# Nanobody changes against a flavobacterial histidine phosphatase

The target is a histidine phosphatase superfamily protein (Branch 1) from Flavobacteriaceae, possibly a single domain of it. The binder is a nanobody of 119 residues. Both chains are numbered sequentially from their first residue, so the nanobody numbers follow no antibody scheme.

Target sequence: MLRHLIILCIACFSINVMSQIQNTDNITTYYFIRHAEKDRSNPSEKNPHLTAVGHQRAADWNDILQHITFDAVYATDYHRTKETAQPVAEKNNLQLTIYNTKAYYNEAFKLATQGKTVLVVGHSNTTPEFVNAVIGRNKYGPIDDANNGNLYIVTISDAFTNATLLTIN

Starting binder sequence: QVKLEESGGGLVQAGRSLRLSCAASEHISSFKGMGWFRQAPGKERESVAVIFISSNYTSYADSVKGRFTISRDNAKKTLYLQMNSLKPEDTAVYYCAARTRFFAGFDSWGQGTQVTVSS

Modelled complex:
């Protein structure tokens, strides 16, 4: 009986110490972009590849983001998002991590990305929804279909969450 | 105005090598991208190899991967294309191209140099 109370107290103390250590140094940074220009020549194709212009934009994203060291690169399981993410992933020696738009920003994602710098590539509707979920409010609407240049930068600490939107064209 | 001038083309036997050069009127660091394109008779112009100047990221057409290498010499303001293991289907006019803006097309082009690969 006394032994179990001592073990419980030690576990509670250890949990508190680990929380304090994480709180002082733990900054999470997300970079969100929509996939680049997709091939629209076949309207019935549900998983089109990028166009040549889209591949150029994917590589341009790598140039624009070149001074950021990424710890992880996430994309949905579509050709266009994976191809958009690939140049940045290659530069950082990372494999793509696949995420599902029906279960984005869940506890597993939060734990896996805590304290990291992460690129997240998604879609015109779901990318701003993901950003809104991270910041906890409906700040950003759907991306216009012709707009492939939005960059959402979200920084999270225990003290605050900040979001900045840039459009690069 | 940016000027690009290709050289090094010619007639070459299949299996041999050829090196193309592109002299630029501006420092290469002033461009966001440079590349080599080609156009065979009756065909659309296609990308062969592209280099992204800030990152040195390169991209190649599938048909030339492992055979062609794009490179540059900043001091000489020159872009190169090393073409190894040439095939008759590589026969085309080869163009050097450059662009100055992210998310934009190539807006400066050379006059082209003919490469003819005989069997």
């Amino acid at each position: 009986m006394l032994r179990h109370l001592i073990i419980l107290c030690i576990a509670c103390f250890s949990i508190n110490v680990m929380s304090q250590i994480q709180n002082t140094d733990n900054i999470t940074t997300y970079y969100f972009i929509r996939h680049a220009e997709k091939d629209r020549s076949n309207p019935s194709e549900k998983n089109p590849h990028l166009t040549a212009v889209g591949h150029q934009r994917a590589a341009d994203w790598n140039d624009i983001l070149q001074h950021i060291t990424f710890d992880a690169v996430y994309a949905t399981d579509y050709h266009r998002t994976k191809e958009t993410a690939q140049p940045v992933a290659e530069k950082n020696n990372l494999q793509l991590t696949i995420y599902n738009t029906k279960a984005y920003y869940n506890e597993a994602f939060k734990l896996a990305t805590q304290g990291k710098t992460v690129l997240v590539v998604g879609h015109s509707n779901t990318t701003p929804e993901f950003v809104n979920a991270v910041i906890g409010r409906n700040k950003y609407g759907p991306i216009d279909d012709a707009n492939n240049g939005n960059l959402y930068i979200v920084t999270i600490s225990d003290a605050f969450t900040n979001a900045t939107l840039l459009t690069i064209n | 105005q940016v000027k690009l001038e290709e050289s090094g083309g010619g007639l070459v036997q299949a299996g041999r090598s050829l090196r193309l050069s592109c002299a630029a009127s501006e420092h290469i660091s002033s461009f966001k991208g440079m590349g080599w394109f080609r156009q065979a008779p009756g065909k659309e112009r296609e990308s062969v190899a592209v280099i992204f100047i800030s990152s040195n990221y390169t991209s190649y057409a599938d048909s030339v991967k492992g055979r062609f290498t794009i490179s540059r010499d900043n001091a000489k303001k020159t872009l190169y294309l090393q073409m190894n293991s040439l095939k008759p289907e590589d026969t085309a006019v080869y163009y050097c191209a450059a662009r100055t803006r992210f998310f934009a097309g190539f807006d400066s082009w050379g006059q082209g140099t003919q490469v003819t690969v005989s069997s």

The structures and binding outcomes on this page were all produced by computer prediction, and none were measured.

The starting design had no settled position on the target: the model could not place it with confidence, so no contact could be assigned to any of its residues. Each step below changed one or two binder residues in the running best, which at first was this starting design. A change was kept only if the prediction improved.

## 1. K32Q

Lys32 lies in CDR1 of the binder. This change replaced its positively charged side chain with the neutral, polar one of glutamine. With no reliable placement, Lys32 had no known partner on the target.

For binding to the target, K32Q was predicted to be harmful, and Lys32 stayed. Gln32 had no dependable placement either, so contacts cannot explain the result. Loss of the positive charge is a possible reason, but only a tentative one.

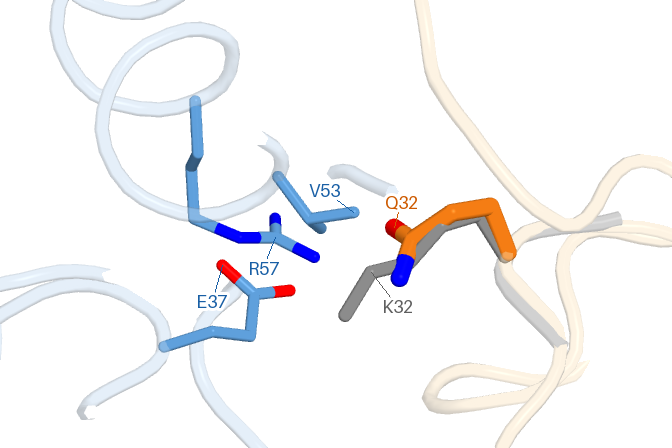
Close-up of K32Q, with the old side chain in gray, the new one in orange and target residues Glu37, Val53 and Arg57 in blue; the old binder is laid onto the new pose. Dashes in these pictures mark polar contacts in a single prediction; the text counts only contacts that most of the models share.

## 2. A104P

Ala104 sits in CDR3. The change put a rigid proline in place of a small, flexible residue. Here too, the old residue had no trustworthy contact to compare.

A104P was predicted to be unfavorable for binding, so Ala104 was retained. The variant still lacked a reliable pose. Proline restricts the backbone, which may have suited this loop poorly, but no contact was available to test that idea.

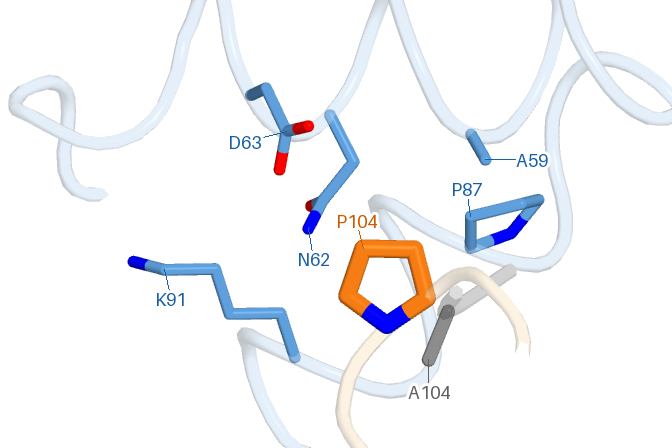
Close-up of A104P, with target residues Ala59, Asn62, Asp63, Pro87 and Lys91; the old binder is laid onto the new pose.

## 3. F106Y

Phe106 is also in CDR3, near its end. The change kept the aromatic ring and added a hydroxyl group. Phe106 had no assigned contact beforehand.

Carrying F106Y, the complex with the target was predicted to be far more stable than the running best. The change was carried forward, and the binder now had a confident placement. Tyr106 itself made only a slight contact with the target's Gln56, so its direct contact does not account for so large a gain.

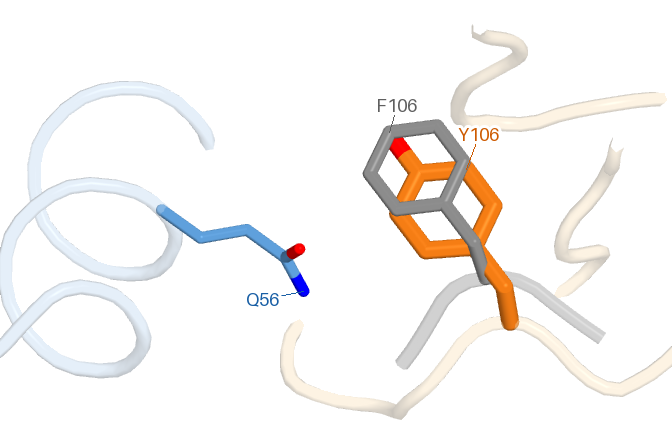
Close-up of F106Y beside target residue Gln56.

## 4. F102I and F103V

These two changes replaced neighboring CDR3 aromatics with smaller aliphatic residues. In the running best, Phe102 rested against the target's Asp60, Asp63 and Ile64. Phe103 was packed among Arg57, Asp60, Trp61, Ile64 and Ile168, and its backbone hydrogen-bonded to Asp60.

After F102I and F103V, the binder was predicted to show a large loss in affinity relative to the running best, and both phenylalanines stayed. The confident placement disappeared. The smaller side chains probably could not replace the aromatic packing, though this step alone cannot divide the blame between them.

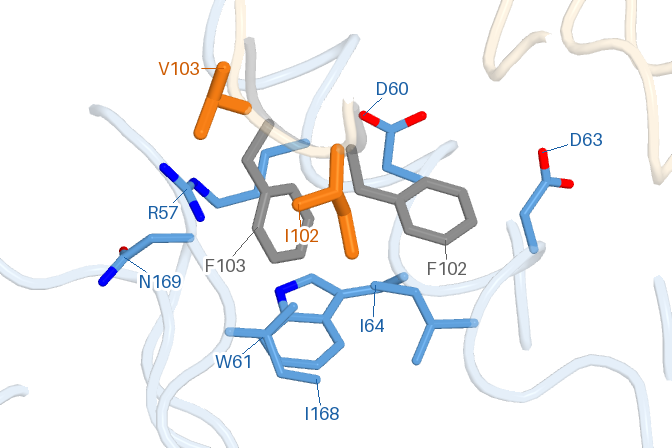
Close-up of F102I and F103V, with target residues Arg57, Asp60, Trp61, Asp63, Ile64, Ile168 and Asn169; the variant is laid onto the earlier design's pose.

## 5. S55T

Ser55 is in CDR2. The change kept its hydroxyl and added a methyl group. Ser55 had hydrogen-bonded to the target's Asp63 through both its side chain and its backbone.

In the S55T variant, the interaction with the target was predicted to be greatly weakened, and Ser55 stayed. No reliable pose remained. The extra bulk may have been hard to accommodate with the neighbors present at this stage.

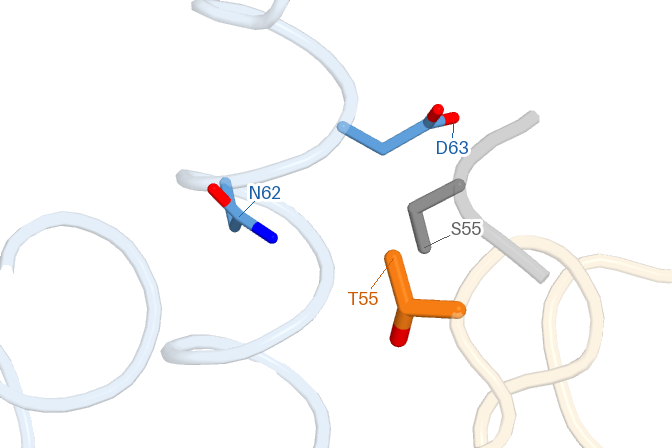
Close-up of S55T, with target residues Asn62 and Asp63.

## 6. Y57W

Tyr57, another CDR2 residue, was changed to the larger aromatic tryptophan. Its ring had been lying against the target's Ala59.

For binding to the target, Y57W was predicted to be harmful, and the running best was unchanged. Trp57 still met Ala59, but the binder's Ser54 lost its contact with Asp63. The larger ring may have disturbed its surroundings without adding a useful partner.

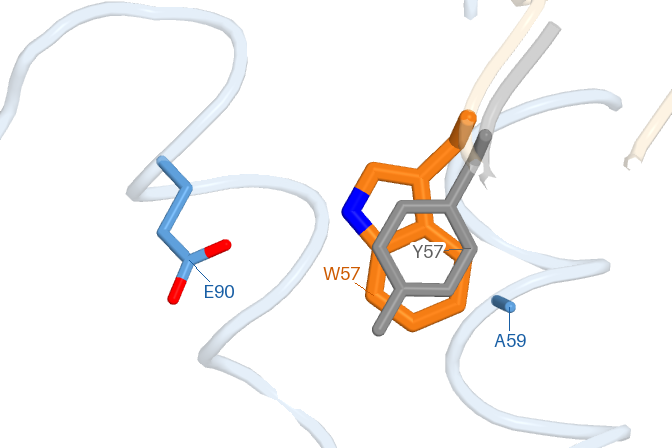
Close-up of Y57W, with target residues Ala59 and Glu90.

## 7. F52N

Phe52 is in CDR2 as well. The change exchanged a greasy ring for a compact, polar amide. Phe52 had been in contact with the target's Gln56, Ala59 and Asp60.

F52N was predicted to be favorable for binding and was carried forward. Asn52 hydrogen-bonded to both Asp60 and Asp63 and also sat against Ala59 and Asp63. Nearby, Ser54 gained a hydrogen bond to Gln66 and Tyr57 reached Pro87, while Ser55 lost its backbone bond to Asp63 but kept the side-chain one. A polar side chain probably suits this pair of aspartates better than a hydrophobic ring.

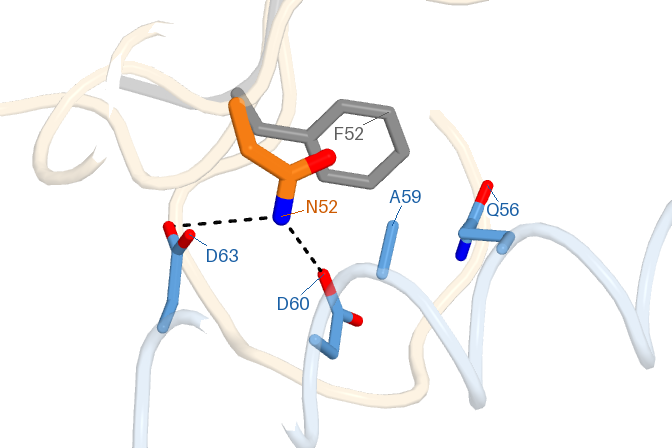
Close-up of F52N, with target residues Gln56, Ala59, Asp60 and Asp63.

## 8. S55T

The same serine-to-threonine change was made again, now beside Asn52. Ser55 still held Asp63 through a side-chain hydrogen bond.

Carrying S55T, the complex with the target was predicted to be far less stable than the running best, so Ser55 remained. Thr55 kept the hydrogen bond and even added packing against Asp63 and Gln66. The listed contacts therefore do not explain the loss.

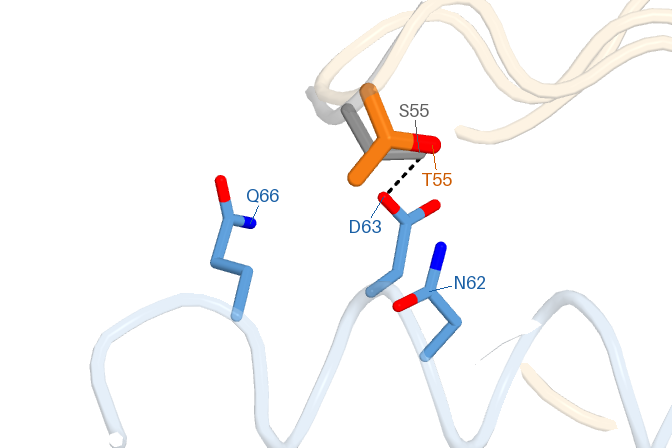
Close-up of S55T, with target residues Asn62, Asp63 and Gln66.

## 9. N52I and R99S

One change replaced the polar Asn52 with hydrophobic isoleucine; the other replaced Arg99, in CDR3, with short, neutral serine. Asn52 had bonded to Asp60 and Asp63, while Arg99 formed a salt bridge with Asp60 and lay against Gln56.

After N52I and R99S, the binder was predicted to show a large loss in affinity relative to the running best, and neither change was kept. The pose shifted. Ile52 touched Gln56 and Ala59, and Ser99 met only Gln56. Lys32 gained a salt bridge with Asp63, but Ser54 and Ser55 lost their hydrogen bonds. The likely reason is the loss of polar and charged partners for the target's aspartates, with the two changes' shares unresolved.

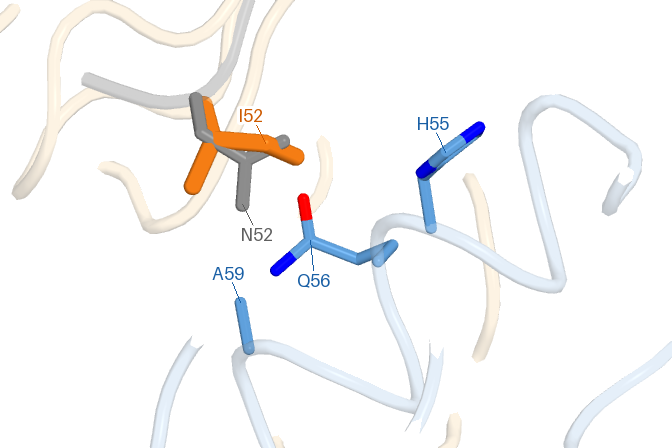
Close-up of N52I, with target residues His55, Gln56 and Ala59; the old binder is laid onto the new pose.

## 10. F103V

This step made the valine change at position 103 alone. Phe103 now packed against Arg57, Asp60, Trp61, Ile64, Ile168 and Asn169, with its backbone bonded to Asp60.

In the F103V variant, the interaction with the target was predicted to be greatly weakened, and Phe103 stayed. The reliable pose was lost. Valine is probably too small to fill the space taken by the ring.

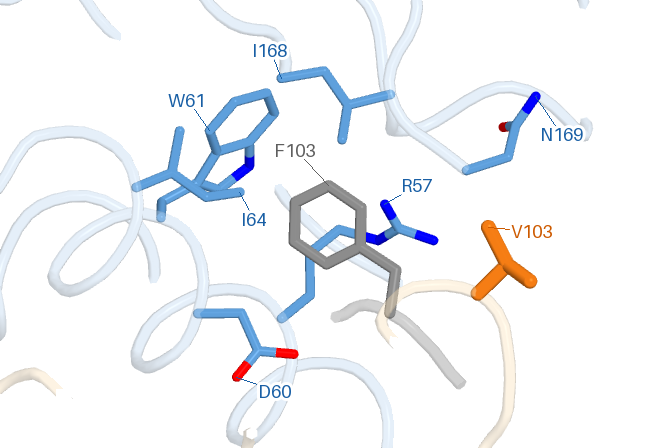
Close-up of F103V, with target residues Arg57, Asp60, Trp61, Ile64, Ile168 and Asn169; the variant is laid onto the earlier design's pose.

## 11. A104D

Ala104 was changed to aspartate, adding a negative charge to CDR3. The alanine's contribution was a backbone hydrogen bond to the target's Gln56.

For binding to the target, A104D was predicted to be strongly harmful, and Ala104 was retained. The backbone bond to Gln56 survived, so its loss cannot be the cause. One possibility is repulsion between the new charge and the target's nearby acidic residues.

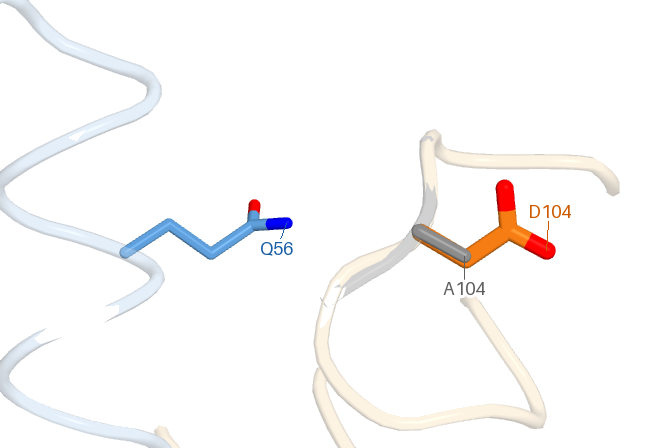
Close-up of A104D, with target residue Gln56.

## 12. S55R and Y57G

In CDR2, Ser55 became a long, positively charged arginine and Tyr57 became glycine, which has no side chain. Ser55 had hydrogen-bonded to Asp63, and Tyr57 had covered Ala59 and Pro87.

The pair S55R and Y57G was predicted to be strongly unfavorable for binding, and neither was carried forward. Arg55 formed salt bridges with Asp60 and Asp63, but the binder took a different pose and Gly57 only grazed Gln56. The new charge pairing evidently did not make up for what was lost, although the pair leaves each change's share open.

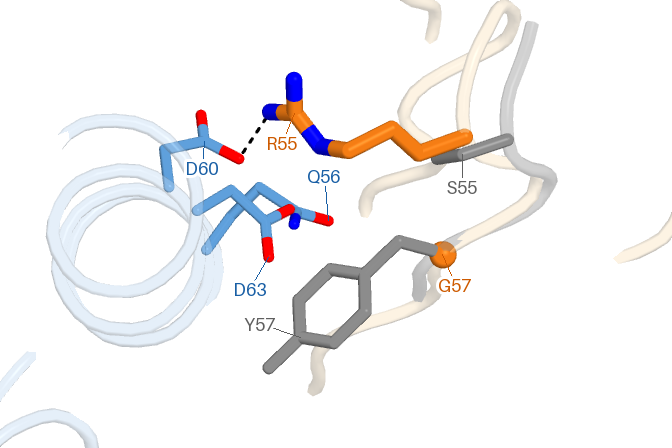
Close-up of S55R and Y57G, with target residues Gln56, Asp60 and Asp63; the old binder is laid onto the new pose.

## 13. K32Y and F103Y

Lys32 became an uncharged aromatic, and Phe103 gained a hydroxyl. Lys32 had made only a light contact with Asp63, while Phe103 held its broad contact with the target and its backbone bond to Asp60.

Carrying K32Y and F103Y, the complex with the target was predicted to be far less stable than the running best, and both old residues stayed. In an altered pose, Tyr32 had no steady partner and Tyr103 just reached Asn169. Losing the Phe103 contacts is the likelier reason, but the pair does not prove it.

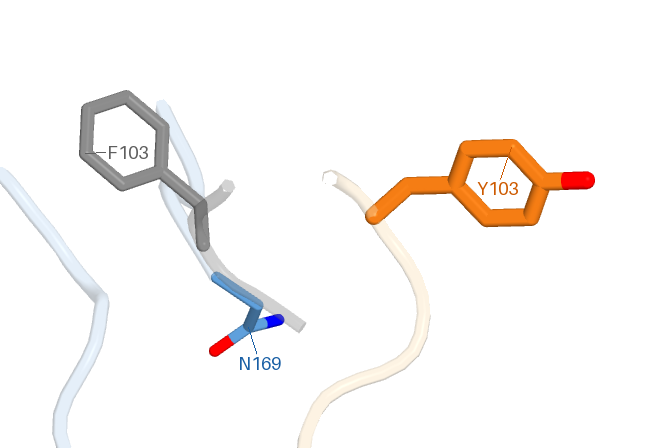
Close-up of F103Y, with target residue Asn169; the old binder is laid onto the new pose.

## 14. F103Y

Here the tyrosine change at 103 was made without the one at 32. The old ring's neighbors were again Arg57, Asp60, Trp61, Ile64, Ile168 and Asn169.

After F103Y, the binder was predicted to show a large loss in affinity relative to the running best, so Phe103 stayed. No dependable pose survived, which shows that this change was damaging on its own. The added hydroxyl probably fits poorly where the plain ring packed closely.

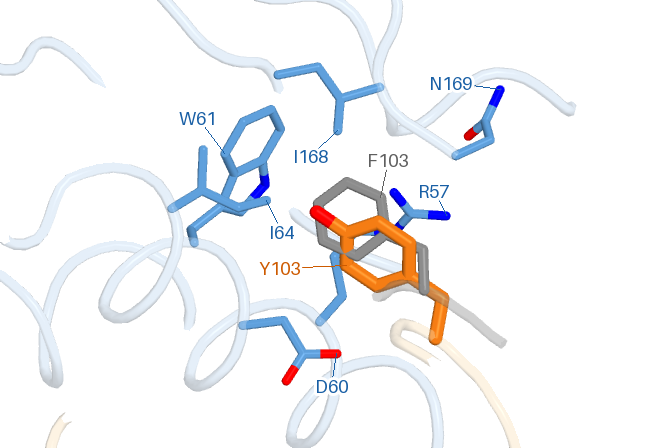
Close-up of F103Y, with target residues Arg57, Asp60, Trp61, Ile64, Ile168 and Asn169.

## 15. F103L

Leucine kept position 103 hydrophobic but removed the aromatic ring. The contacts at stake were the same, including the backbone bond to Asp60.

In the F103L variant, the interaction with the target was predicted to be greatly weakened, and the running best stood. The pose changed, leaving Leu103 with marginal contact to Ile168 and Asn169. Hydrophobicity alone seems not to be enough here; the flat ring probably matters.

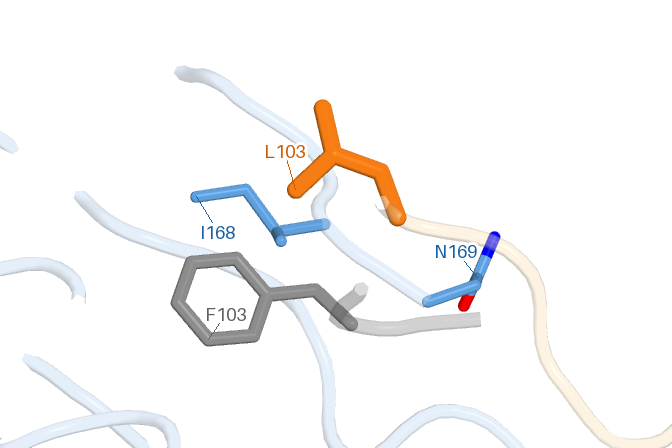
Close-up of F103L, with target residues Ile168 and Asn169; the old binder is laid onto the new pose.

## 16. S55R

This step tested arginine at 55 with Tyr57 left in place. Ser55 again supplied its hydrogen bond to Asp63.

For binding to the target, S55R was predicted to be strongly harmful, and Ser55 stayed. Arg55 formed a salt bridge with Asp63, yet the pose differed. Arginine's size probably forced the loop out of its earlier arrangement, at a cost the opposite charges did not repay.

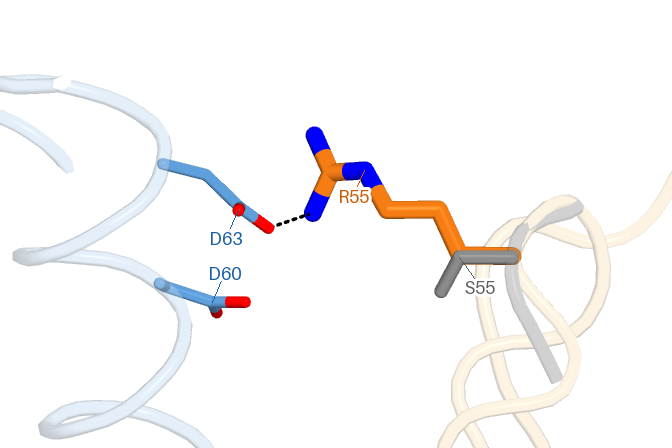
Close-up of S55R, with target residues Asp60 and Asp63; the old binder is laid onto the new pose.

## 17. S55T and F102Y

Threonine at 55 was combined with a tyrosine at 102, which added a hydroxyl to that ring. Ser55 had bonded to Asp63, and Phe102 had packed against Asp60, Asp63 and Ile64.

The pair S55T and F102Y was predicted to be favorable for binding, and both changes were carried forward. Thr55 kept its bond to Asp63 and packed against Asp63 and Gln66. Tyr102 kept its predecessor's packing and added a hydrogen bond to Asp63, a plausible source of the gain. S55T alone had failed from this same running best, so F102Y made the difference once Thr55 was present; F102Y by itself was not tried.

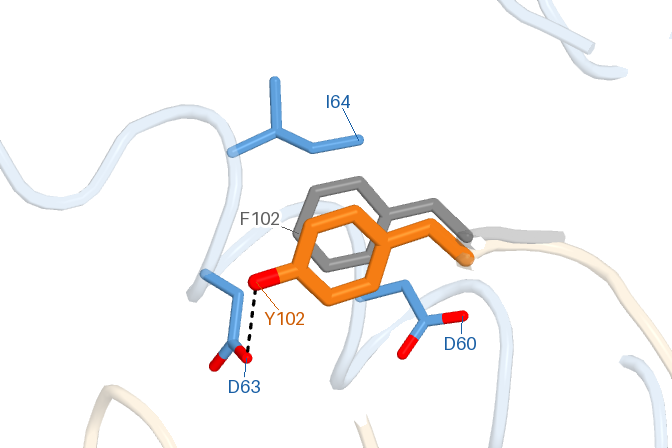
Close-up of F102Y, with target residues Asp60, Asp63 and Ile64.

## The overall best

The best design came from the last step. It carried F106Y, F52N, S55T and F102Y, and was predicted to bind far better than the starting design, with a confident pose.

Final binder sequence: QVKLEESGGGLVQAGRSLRLSCAASEHISSFKGMGWFRQAPGKERESVAVINISTNYTSYADSVKGRFTISRDNAKKTLYLQMNSLKPEDTAVYYCAARTRYFAGYDSWGQGTQVTVSS

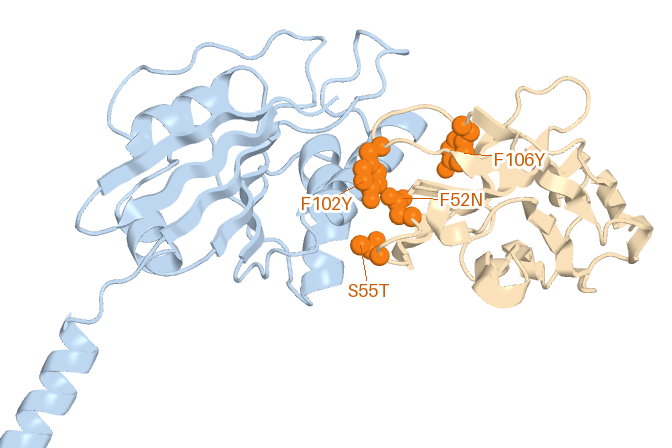
The whole final complex, with the target in pale blue, the binder in pale orange and the side chains that differ from the start shown as orange spheres.

## What this target wants from a binder

The predictions favor a binder that covers the target's helix from Gln56 to Ile64, with support from Pro87, Gln66, Ile168 and Asn169. Position 103 is the clearest anchor. It favors phenylalanine: valine, leucine and tyrosine each led to a large predicted loss when tested alone.

Around Asp60 and Asp63, the predictions favor compact polar groups and well-placed charge. Asn52 outperformed phenylalanine, and Arg99 pairs with Asp60, although its replacement was tested only alongside N52I. At 102, a tyrosine that both packs and hydrogen-bonds looks promising, but it was tested only with Thr55. Position 55 favors a small hydroxyl residue. Arginine did badly there despite its salt bridge, and threonine succeeded only together with Tyr102.

Tyr57 is favored over tryptophan, and Ala104 over proline or aspartate. Tyr106 brought a large predicted gain that its slight contact does not explain. Lys32 is best left alone, on thinner evidence. Overall, the predictions advise against shrinking or decorating the Phe103 ring, adding negative charge at 104, or pursuing a new salt bridge at the expense of the pose.